Shaping a nanobody against an archaeal DUF424 protein

A phenylalanine on a short helix marked the binding site on the target, a DUF424 domain-containing protein from Archaea. Beside it lay an open strand edge and a stretch of mostly hydrophobic side chains. The binder was a nanobody of 120 residues. All structures and changes in binding described here were computed, and none was measured.

Target sequence: MICARIISSDAGSILAACDKELLGKTFSEGDISLTVDENFYGNEEVDAETFKEMLKSSGIANLVGENCVSIAIELGLVTEKTVLKIEGIPHAQILNL

Starting nanobody: EVQLVESGGGLVQPGGSLRLSCAASGFAIIFFKMAWFRQAPGKEREFVAESGFEGKEKYGASVVGRFTMSRDDSKNTVYLQMNSLRAEDTAVYYCAAKQFPISGGRLDYWGQGTLVTVSS

Co-folded model of the target and the binder:
Amino acid sequence: MICARIISSDAGSILAACDKELLGKTFSEGDISLTVDENFYGNEEVDAETFKEMLKSSGIANLVGENCVSIAIELGLVTEKTVLKIEGIPHAQILNL
Amino acid sequence: EVQLVESGGGLVQPGGSLRLSCAASGFAIIFFKMAWFRQAPGKEREFVAESGFEGKEKYGASVVGRFTMSRDDSKNTVYLQMNSLRAEDTAVYYCAAKQFPISGGRLDYWGQGTLVTVSS
Repeated sequence: MICARIISSDAGSILAACDKELLGKTFSEGDISLTVDENFYGNEEVDAETFKEMLKSSGIANLVGENCVSIAIELGLVTEKTVLKIEGIPHAQILNL
Repeated sequence: EVQLVESGGGLVQPGGSLRLSCAASGFAIIFFKMAWFRQAPGKEREFVAESGFEGKEKYGASVVGRFTMSRDDSKNTVYLQMNSLRAEDTAVYYCAAKQFPISGGRLDYWGQGTLVTVSS
């Protein structure tokens, strides 16, 4: 399950999405932390097909979690080399203007 | 190379106004919480303003109502409009980009600062 929402910016709409099980959690390695902020990612669930459509229609995305990031990799929107991981949790940013 | 370059500092009389700019290069500010901090001589660095997402700005208590922060994600630039300036606002003003959702002090980017002097 994926939580996703659209955030407006003067540079375009941002797709903020995370794997549902990660929502509200914090992960840490040393002095770095990853917080899956419910206010940013929201709690509205979408299926994988809807998420793919949202990715294709959005030029900008902020993704957290294996399900979200693996779909973006399958679509060719990010490569594994640009994915950051904290406690094995991947985070990816997409900027396709 | 990641850079944040502040500009617009200078000498201004009490009650006056200045507008600071911070131009970013080497990264896209749309992914960051952008912030202004200041440091007066002999004092610790003080939070001034933060512009997150969806127009959610935060201000330090000493500047709320007088300063307005804005961001232009398409121009990769943030601004600080400073009105009703006081002698206490004299400081070096720093622009910062705070990583999000991954955070940690070493992940933040900082500019070199621009000096604002409020004096008659």

Residues are numbered sequentially along each chain, without an antibody numbering scheme. In the starting model, the binder's F53 in CDR2 and F100 in CDR3 both rested on that phenylalanine, the target's F40. CDR3 paired its backbone with the target's S33 and T35, while CDR1 covered the target's I14, I60 and L95. Each round introduced mutations into the best design so far, called the template, and was judged against it.

Round 1 changed F to Q at position 31 in CDR1, which was predicted to be harmful. The ring had lain against the target's I60, Q93 and L95. Glutamine still reached I60 and L95 and made hydrogen bonds to the backbone of the target's A61 and I94, but the binder's framework lost contacts with the target's D10 and A11. The new polar bonds apparently could not replace a broad hydrophobic face.

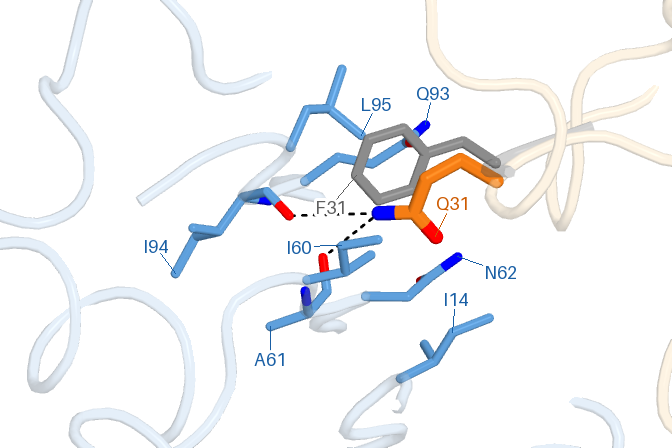
F to Q at binder position 31 near the target's I60, Q93 and L95, with the old side chain gray, the new one orange and target residues blue. Dashes in these pictures mark polar contacts in a single prediction; only those that persist from model to model count as bonds in the text.

Round 2 combined P to R at position 101 with R to E at position 106, both in CDR3, and the predicted effect was strongly negative. No reliable binding arrangement emerged. The proline had fitted against the target's Y41 and H91, and the arginine had formed a salt bridge with the target's D31. Crowding at the first site or charge repulsion at the second could have been responsible.

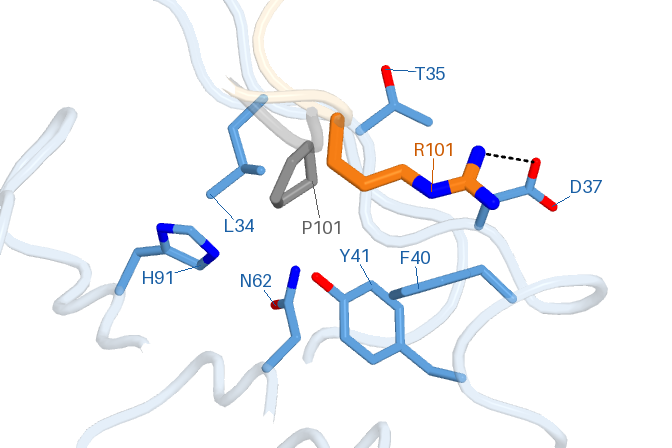
P to R at binder position 101, with the target's T35, Y41 and H91.

In round 3, F to I at position 31 and L to V at position 107 were together predicted to be harmful. The nanobody could not be placed with confidence. Both replacements were smaller and branched near the backbone, so they may have covered less of the target's I60 and L95 on the CDR1 side and its I32 on the CDR3 side.

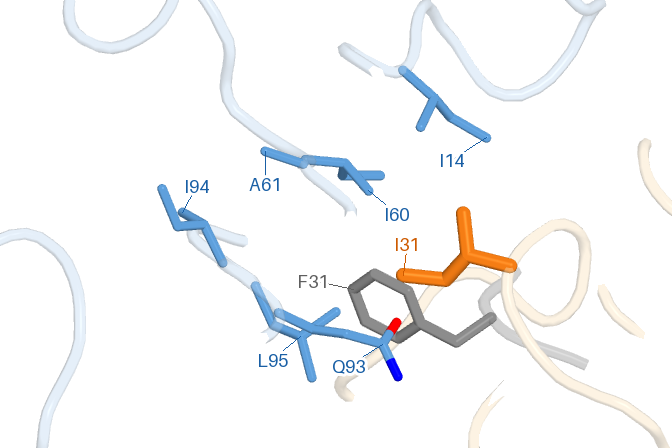
F to I at binder position 31, with the target's I60, Q93 and L95.

Round 4 made the changes F to L at position 31, F to W at position 100 and L to A at position 107, a set predicted to be very harmful. The model gave no dependable complex. The set put a larger ring at the target's F40 and shrank the side chains facing its I60 and I32, so no single cause could be identified.

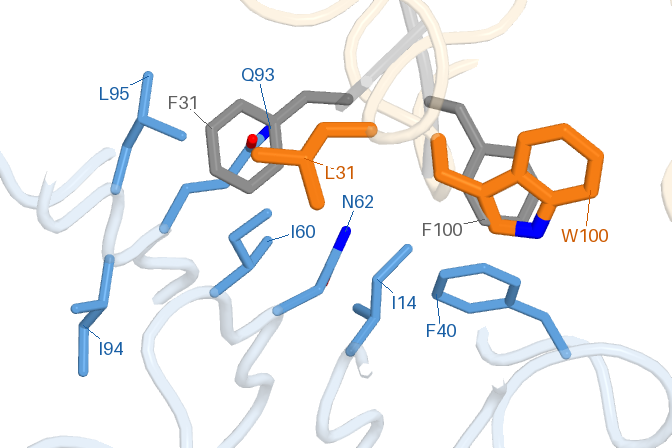
F to L at binder position 31 and F to W at position 100, with the target's F40, I60 and L95.

Round 5 tested I to Y at position 102 in CDR3, which was predicted to be harmless, though no improvement. Isoleucine had nestled among the target's L34, L84, I86 and H91. Tyrosine gave up I86 and added a hydrogen bond to H91, while the binder's R106 and L107 lost their hold on the target's D31 and I32. Gains and losses seemed to cancel, and the original template stayed.

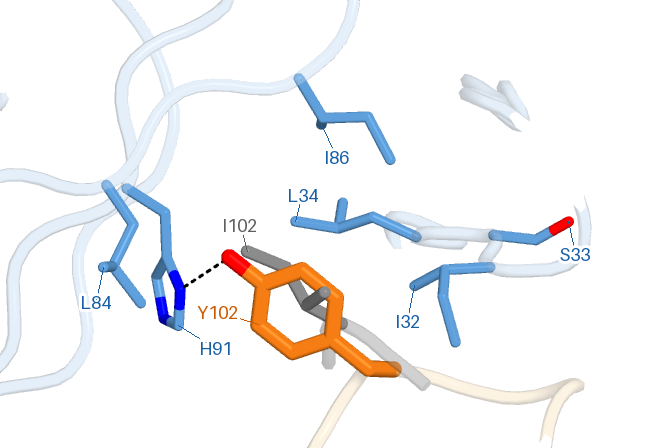
I to Y at binder position 102, with the target's L34, L84, I86 and H91.

Round 6 paired I to V at position 30 in CDR1 with G to R at position 105 in CDR3, and the predicted effect was positive. Valine kept the contacts with the target's I14 and I60 but no longer reached its S9. Neither residue at position 105 touched the target consistently, so the contacts did not explain the gain. Both mutations entered the template.

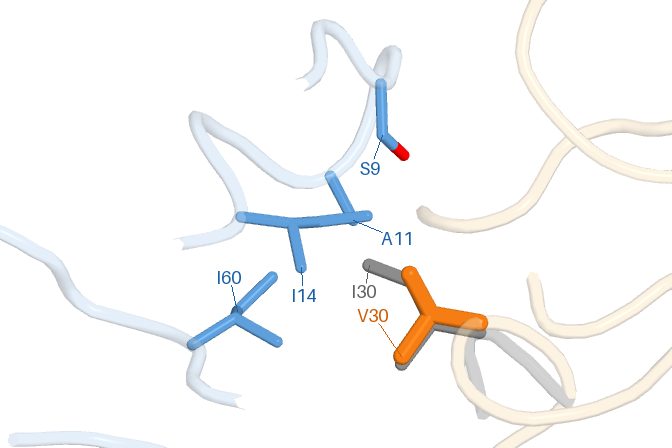
I to V at binder position 30, with the target's S9, I14 and I60.

Round 7 introduced F to Y at position 100 and P to T at position 101, and the pair was predicted to be harmful. Tyrosine stayed on the target's F40 but left its D37. Threonine preserved the backbone bond to the target's T35 and hydrogen-bonded to its Y41, yet lost proline's packing against its L34 and H91. The binder's I102 also left H91, suggesting a less well seated loop.

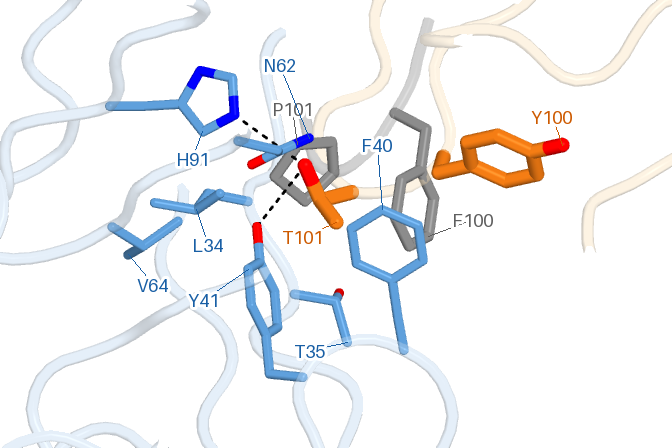
P to T at binder position 101 and F to Y at position 100, with the target's L34, F40, Y41 and H91.

In round 8, F to Y at position 32 in CDR1 had an essentially neutral predicted effect. Neither ring made lasting contact with the target, so the added hydroxyl presumably had little to act on. The mutation was not kept.

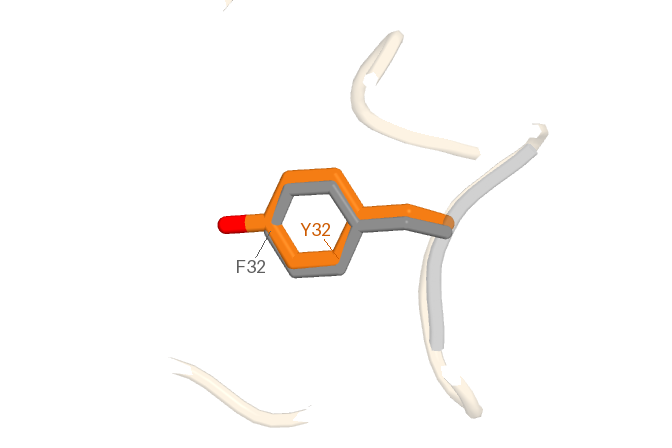
F to Y at binder position 32, with no target residue near enough to draw.

Round 9 brought together E to D at position 54 in CDR2, P to T at position 101 and I to L at position 102, with a negative predicted effect. Glutamate had formed a salt bridge with the target's R5, whereas the shorter aspartate only grazed its S8. Threonine hydrogen-bonded to the target's Y41 and H91 but left its L34, and leucine lost its I86. Any of these losses could have contributed.

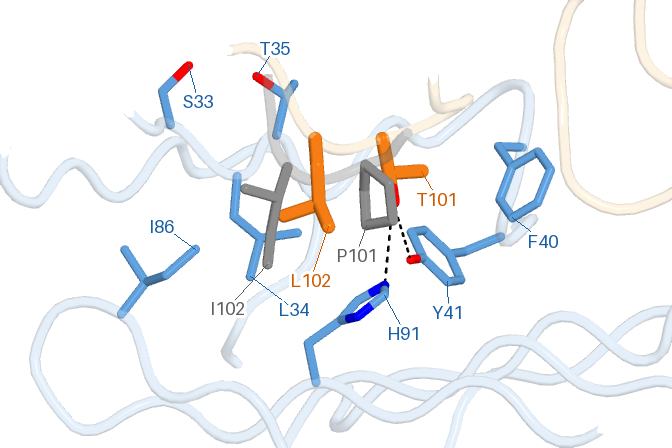
P to T at binder position 101 and I to L at position 102, with the target's L34, Y41, I86 and H91.

Round 10 joined F to Y at position 100 with I to L at position 102, which was predicted to be very harmful. Tyrosine remained on the target's F40 and traded packing against its D37 for a hydrogen bond. Leucine again missed the target's I86, and the binder's S103 lost its side-chain bond to the target's S33. These modest shifts did not readily explain so large a decline.

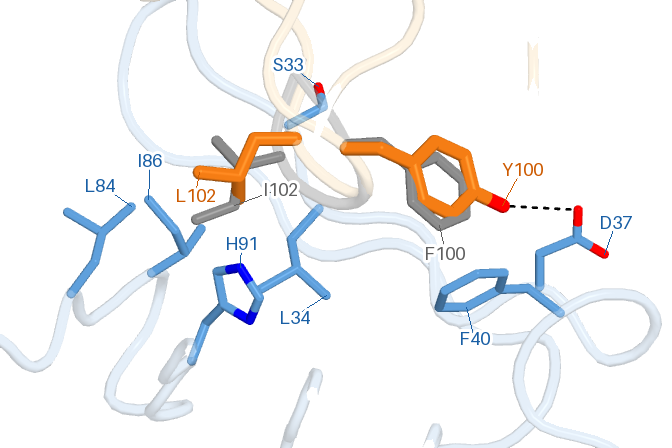
I to L at binder position 102 and F to Y at position 100, with the target's D37, F40, L84 and I86.

Round 11 tried P to T at position 101 alone, and the predicted effect was negative. As in round 7, threonine bonded to the target's Y41 and moved off its L34 and H91, while the binder's I102 also lost H91. In this template, the hydroxyl apparently did not repay the lost packing and, perhaps, the lost rigidity of proline.

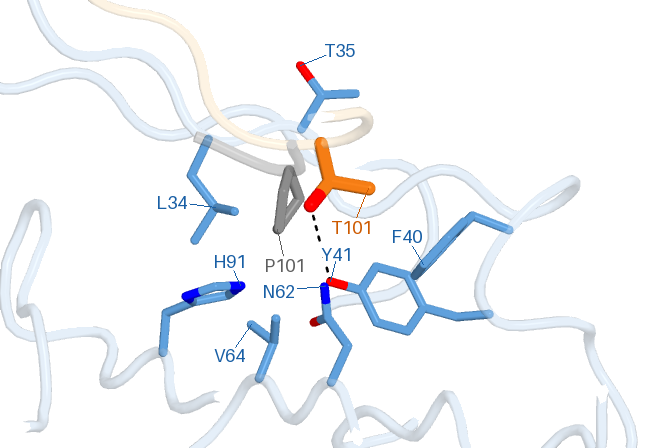
P to T at binder position 101, with the target's L34, T35, Y41 and H91.

The mutation in round 12, A to P at position 28 in CDR1, was predicted to be very harmful. Alanine had only brushed the target's L95, yet the variant had no trustworthy placement. Proline restricts the backbone and removes an amide hydrogen, so it may have distorted the loop carrying the binder's V30 and F31.

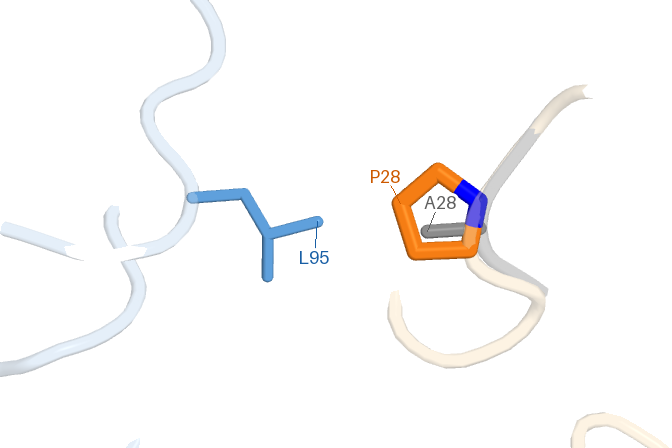
A to P at binder position 28 beside the target's L95, with the variant laid onto the earlier design's pose.

Round 13 changed F to Y at position 31 and I to F at position 102, and the predicted effect was strongly negative. No convincing complex was obtained. Since position 102 had accepted a tyrosine ring in round 5, the new hydroxyl near the target's I60 and L95 was a plausible culprit, although it was not tested alone.

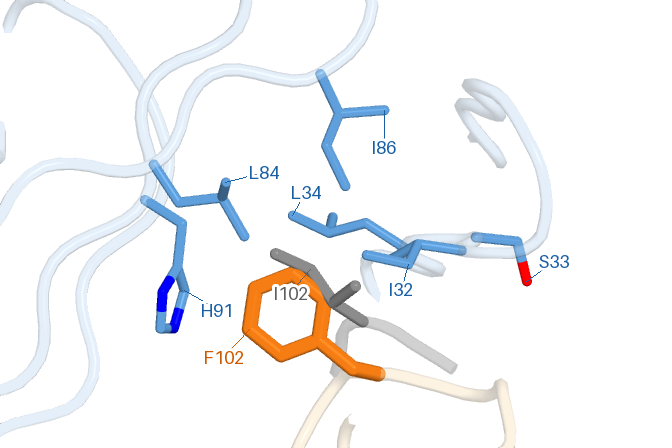
I to F at binder position 102, with the target's L34, L84, I86 and H91.

In round 14, F to V at position 100 was predicted to be very harmful. Valine still touched the target's F40, and its backbone bonded to the target's N62, but contact with its D37 vanished and the binder's I102 left the target's I86. A small branched side chain probably could not cover F40 as an aromatic ring did.

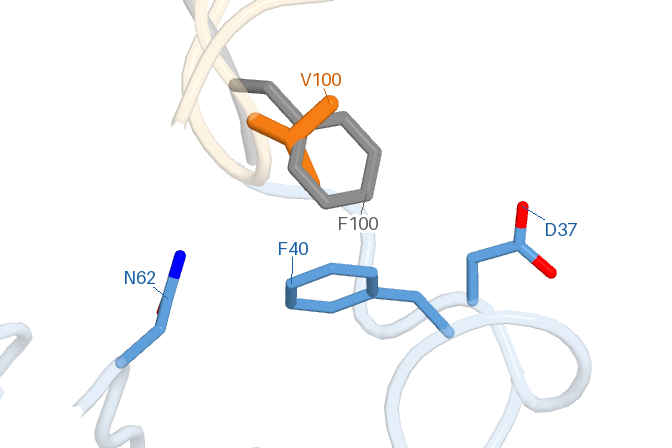
F to V at binder position 100, with the target's D37, F40 and N62.

Round 15 combined F to R at position 100, P to L at position 101 and R to Y at position 106, with a strongly negative predicted effect. The binder's position became uncertain. The set removed the ring on the target's F40, enlarged the residue beside its Y41 and took away a positive charge near its D31, leaving several possible causes.

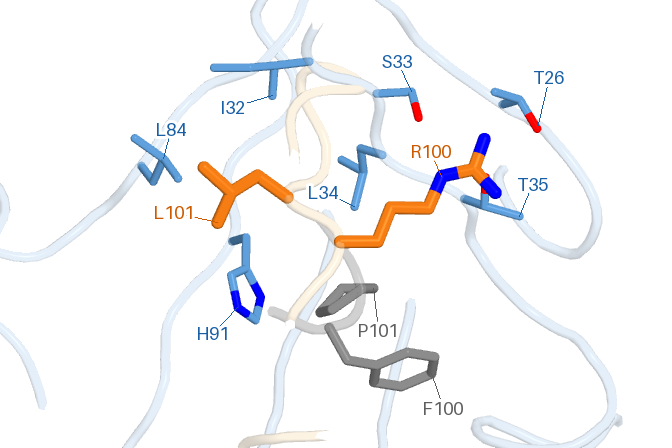
P to L at binder position 101 and F to R at position 100, laid onto the earlier design's pose, with the target's L34, T35 and H91.

Round 16 changed G to N at position 55 in CDR2, which was predicted to be helpful. Neither residue engaged the target steadily, so direct contacts offered no explanation. Asparagine may have steadied the turn that presented the binder's F53 and E54. It joined V30 and R105 in the template.

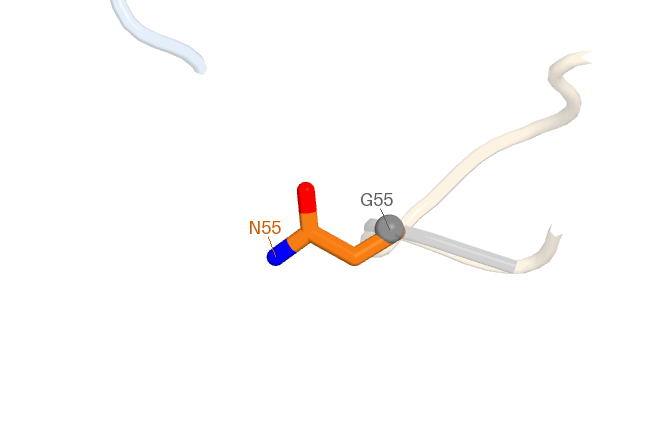
G to N at binder position 55, with no target residue close enough to show.

Round 17 made the changes F to V at position 100, S to R at position 103 and G to L at position 104, together predicted to be very harmful. The model could not settle on a binding arrangement. Valine had already fared badly alone. The other mutations added bulk where serine had bonded to the target's S33 and glycine had skimmed its D31 and I32, possibly obstructing the backbone pairing.

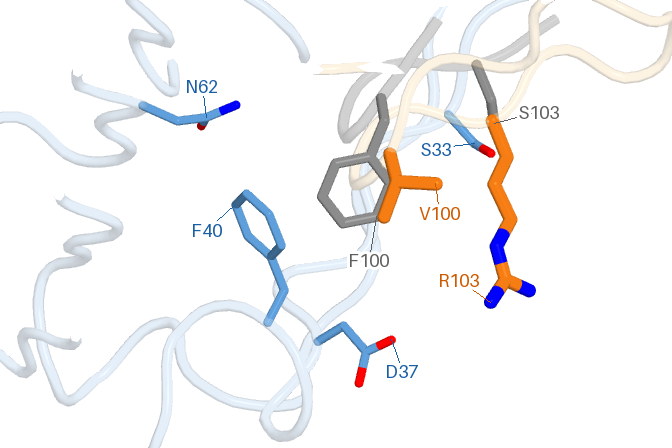
S to R at binder position 103 and F to V at position 100, with the target's S33 and F40.

For round 18, F to A at position 53 and P to K at position 101, the predicted effect was strongly negative. No credible placement was found. Alanine removed a ring from the target's F40, while lysine put a long charged chain where proline had fitted among the target's L34, Y41 and H91. Either might have disrupted the interface.

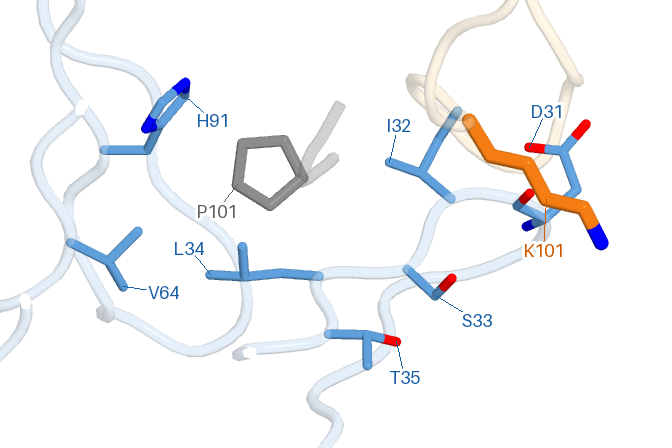
P to K at binder position 101, laid onto the earlier design's pose, with the target's L34, T35 and H91.

Round 19 introduced Q to H at position 99, F to Y at position 100 and P to T at position 101, and the combination was predicted to be helpful. Histidine hydrogen-bonded to the target's Q93, where the template's glutamine had no steady partner, and tyrosine stayed on the target's F40. This time threonine kept the packing against the target's L34 and H91 while bonding to its Y41 and N62. The binder's F53 also gained the target's I7 and N39. The pair that had lost in round 7 was now accompanied by H99 and N55, so its value seemed to depend on its surroundings. All three mutations were kept.

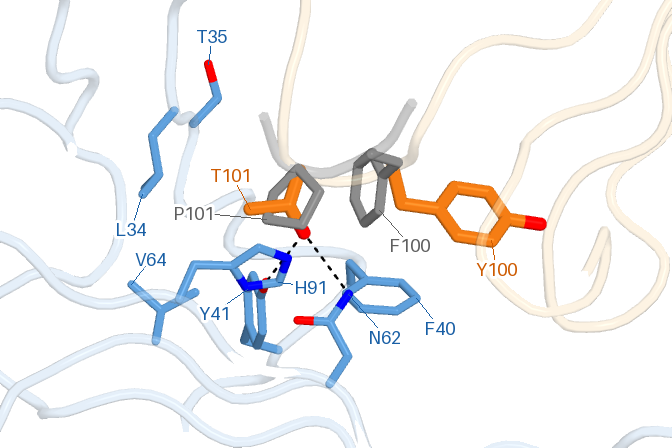
P to T at binder position 101 and F to Y at position 100, with the target's L34, F40, Y41, N62 and H91.

That design was the best overall and was predicted to bind far better than the start. It carried V30, N55, H99, Y100, T101 and R105, and in its confidently modelled interface R105 had replaced R106 as the partner of the target's D31.

Final nanobody: EVQLVESGGGLVQPGGSLRLSCAASGFAIVFFKMAWFRQAPGKEREFVAESGFENKEKYGASVVGRFTMSRDDSKNTVYLQMNSLRAEDTAVYYCAAKHYTISGRRLDYWGQGTLVTVSS

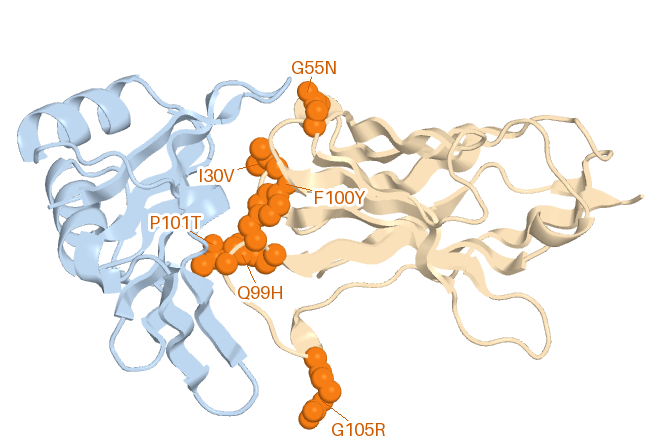
The whole final complex, with the target pale blue, the binder pale orange and the side chains that differ from the start as orange spheres.

The predictions favored aromatic rings at binder positions 53 and 100 around the target's F40, and phenylalanine at position 31 with a small hydrophobic neighbor at 30 over the target's I60. Along the strand edge at the target's S33 and T35, they favored backbone pairing and a compact residue at binder position 101, either proline or, in the company of H99, Y100 and N55, threonine. Isoleucine or tyrosine at binder position 102 suited the target's L34, L84 and H91. At the rim, the best models kept the binder's E54 on the target's R5 and a CDR3 arginine on its D31. The predictions disfavored losing the ring at position 31 or 100, proline at 28, and combinations that put long side chains at 101 or 103. New hydrogen bonds generally did not pay when they came at the cost of hydrophobic packing.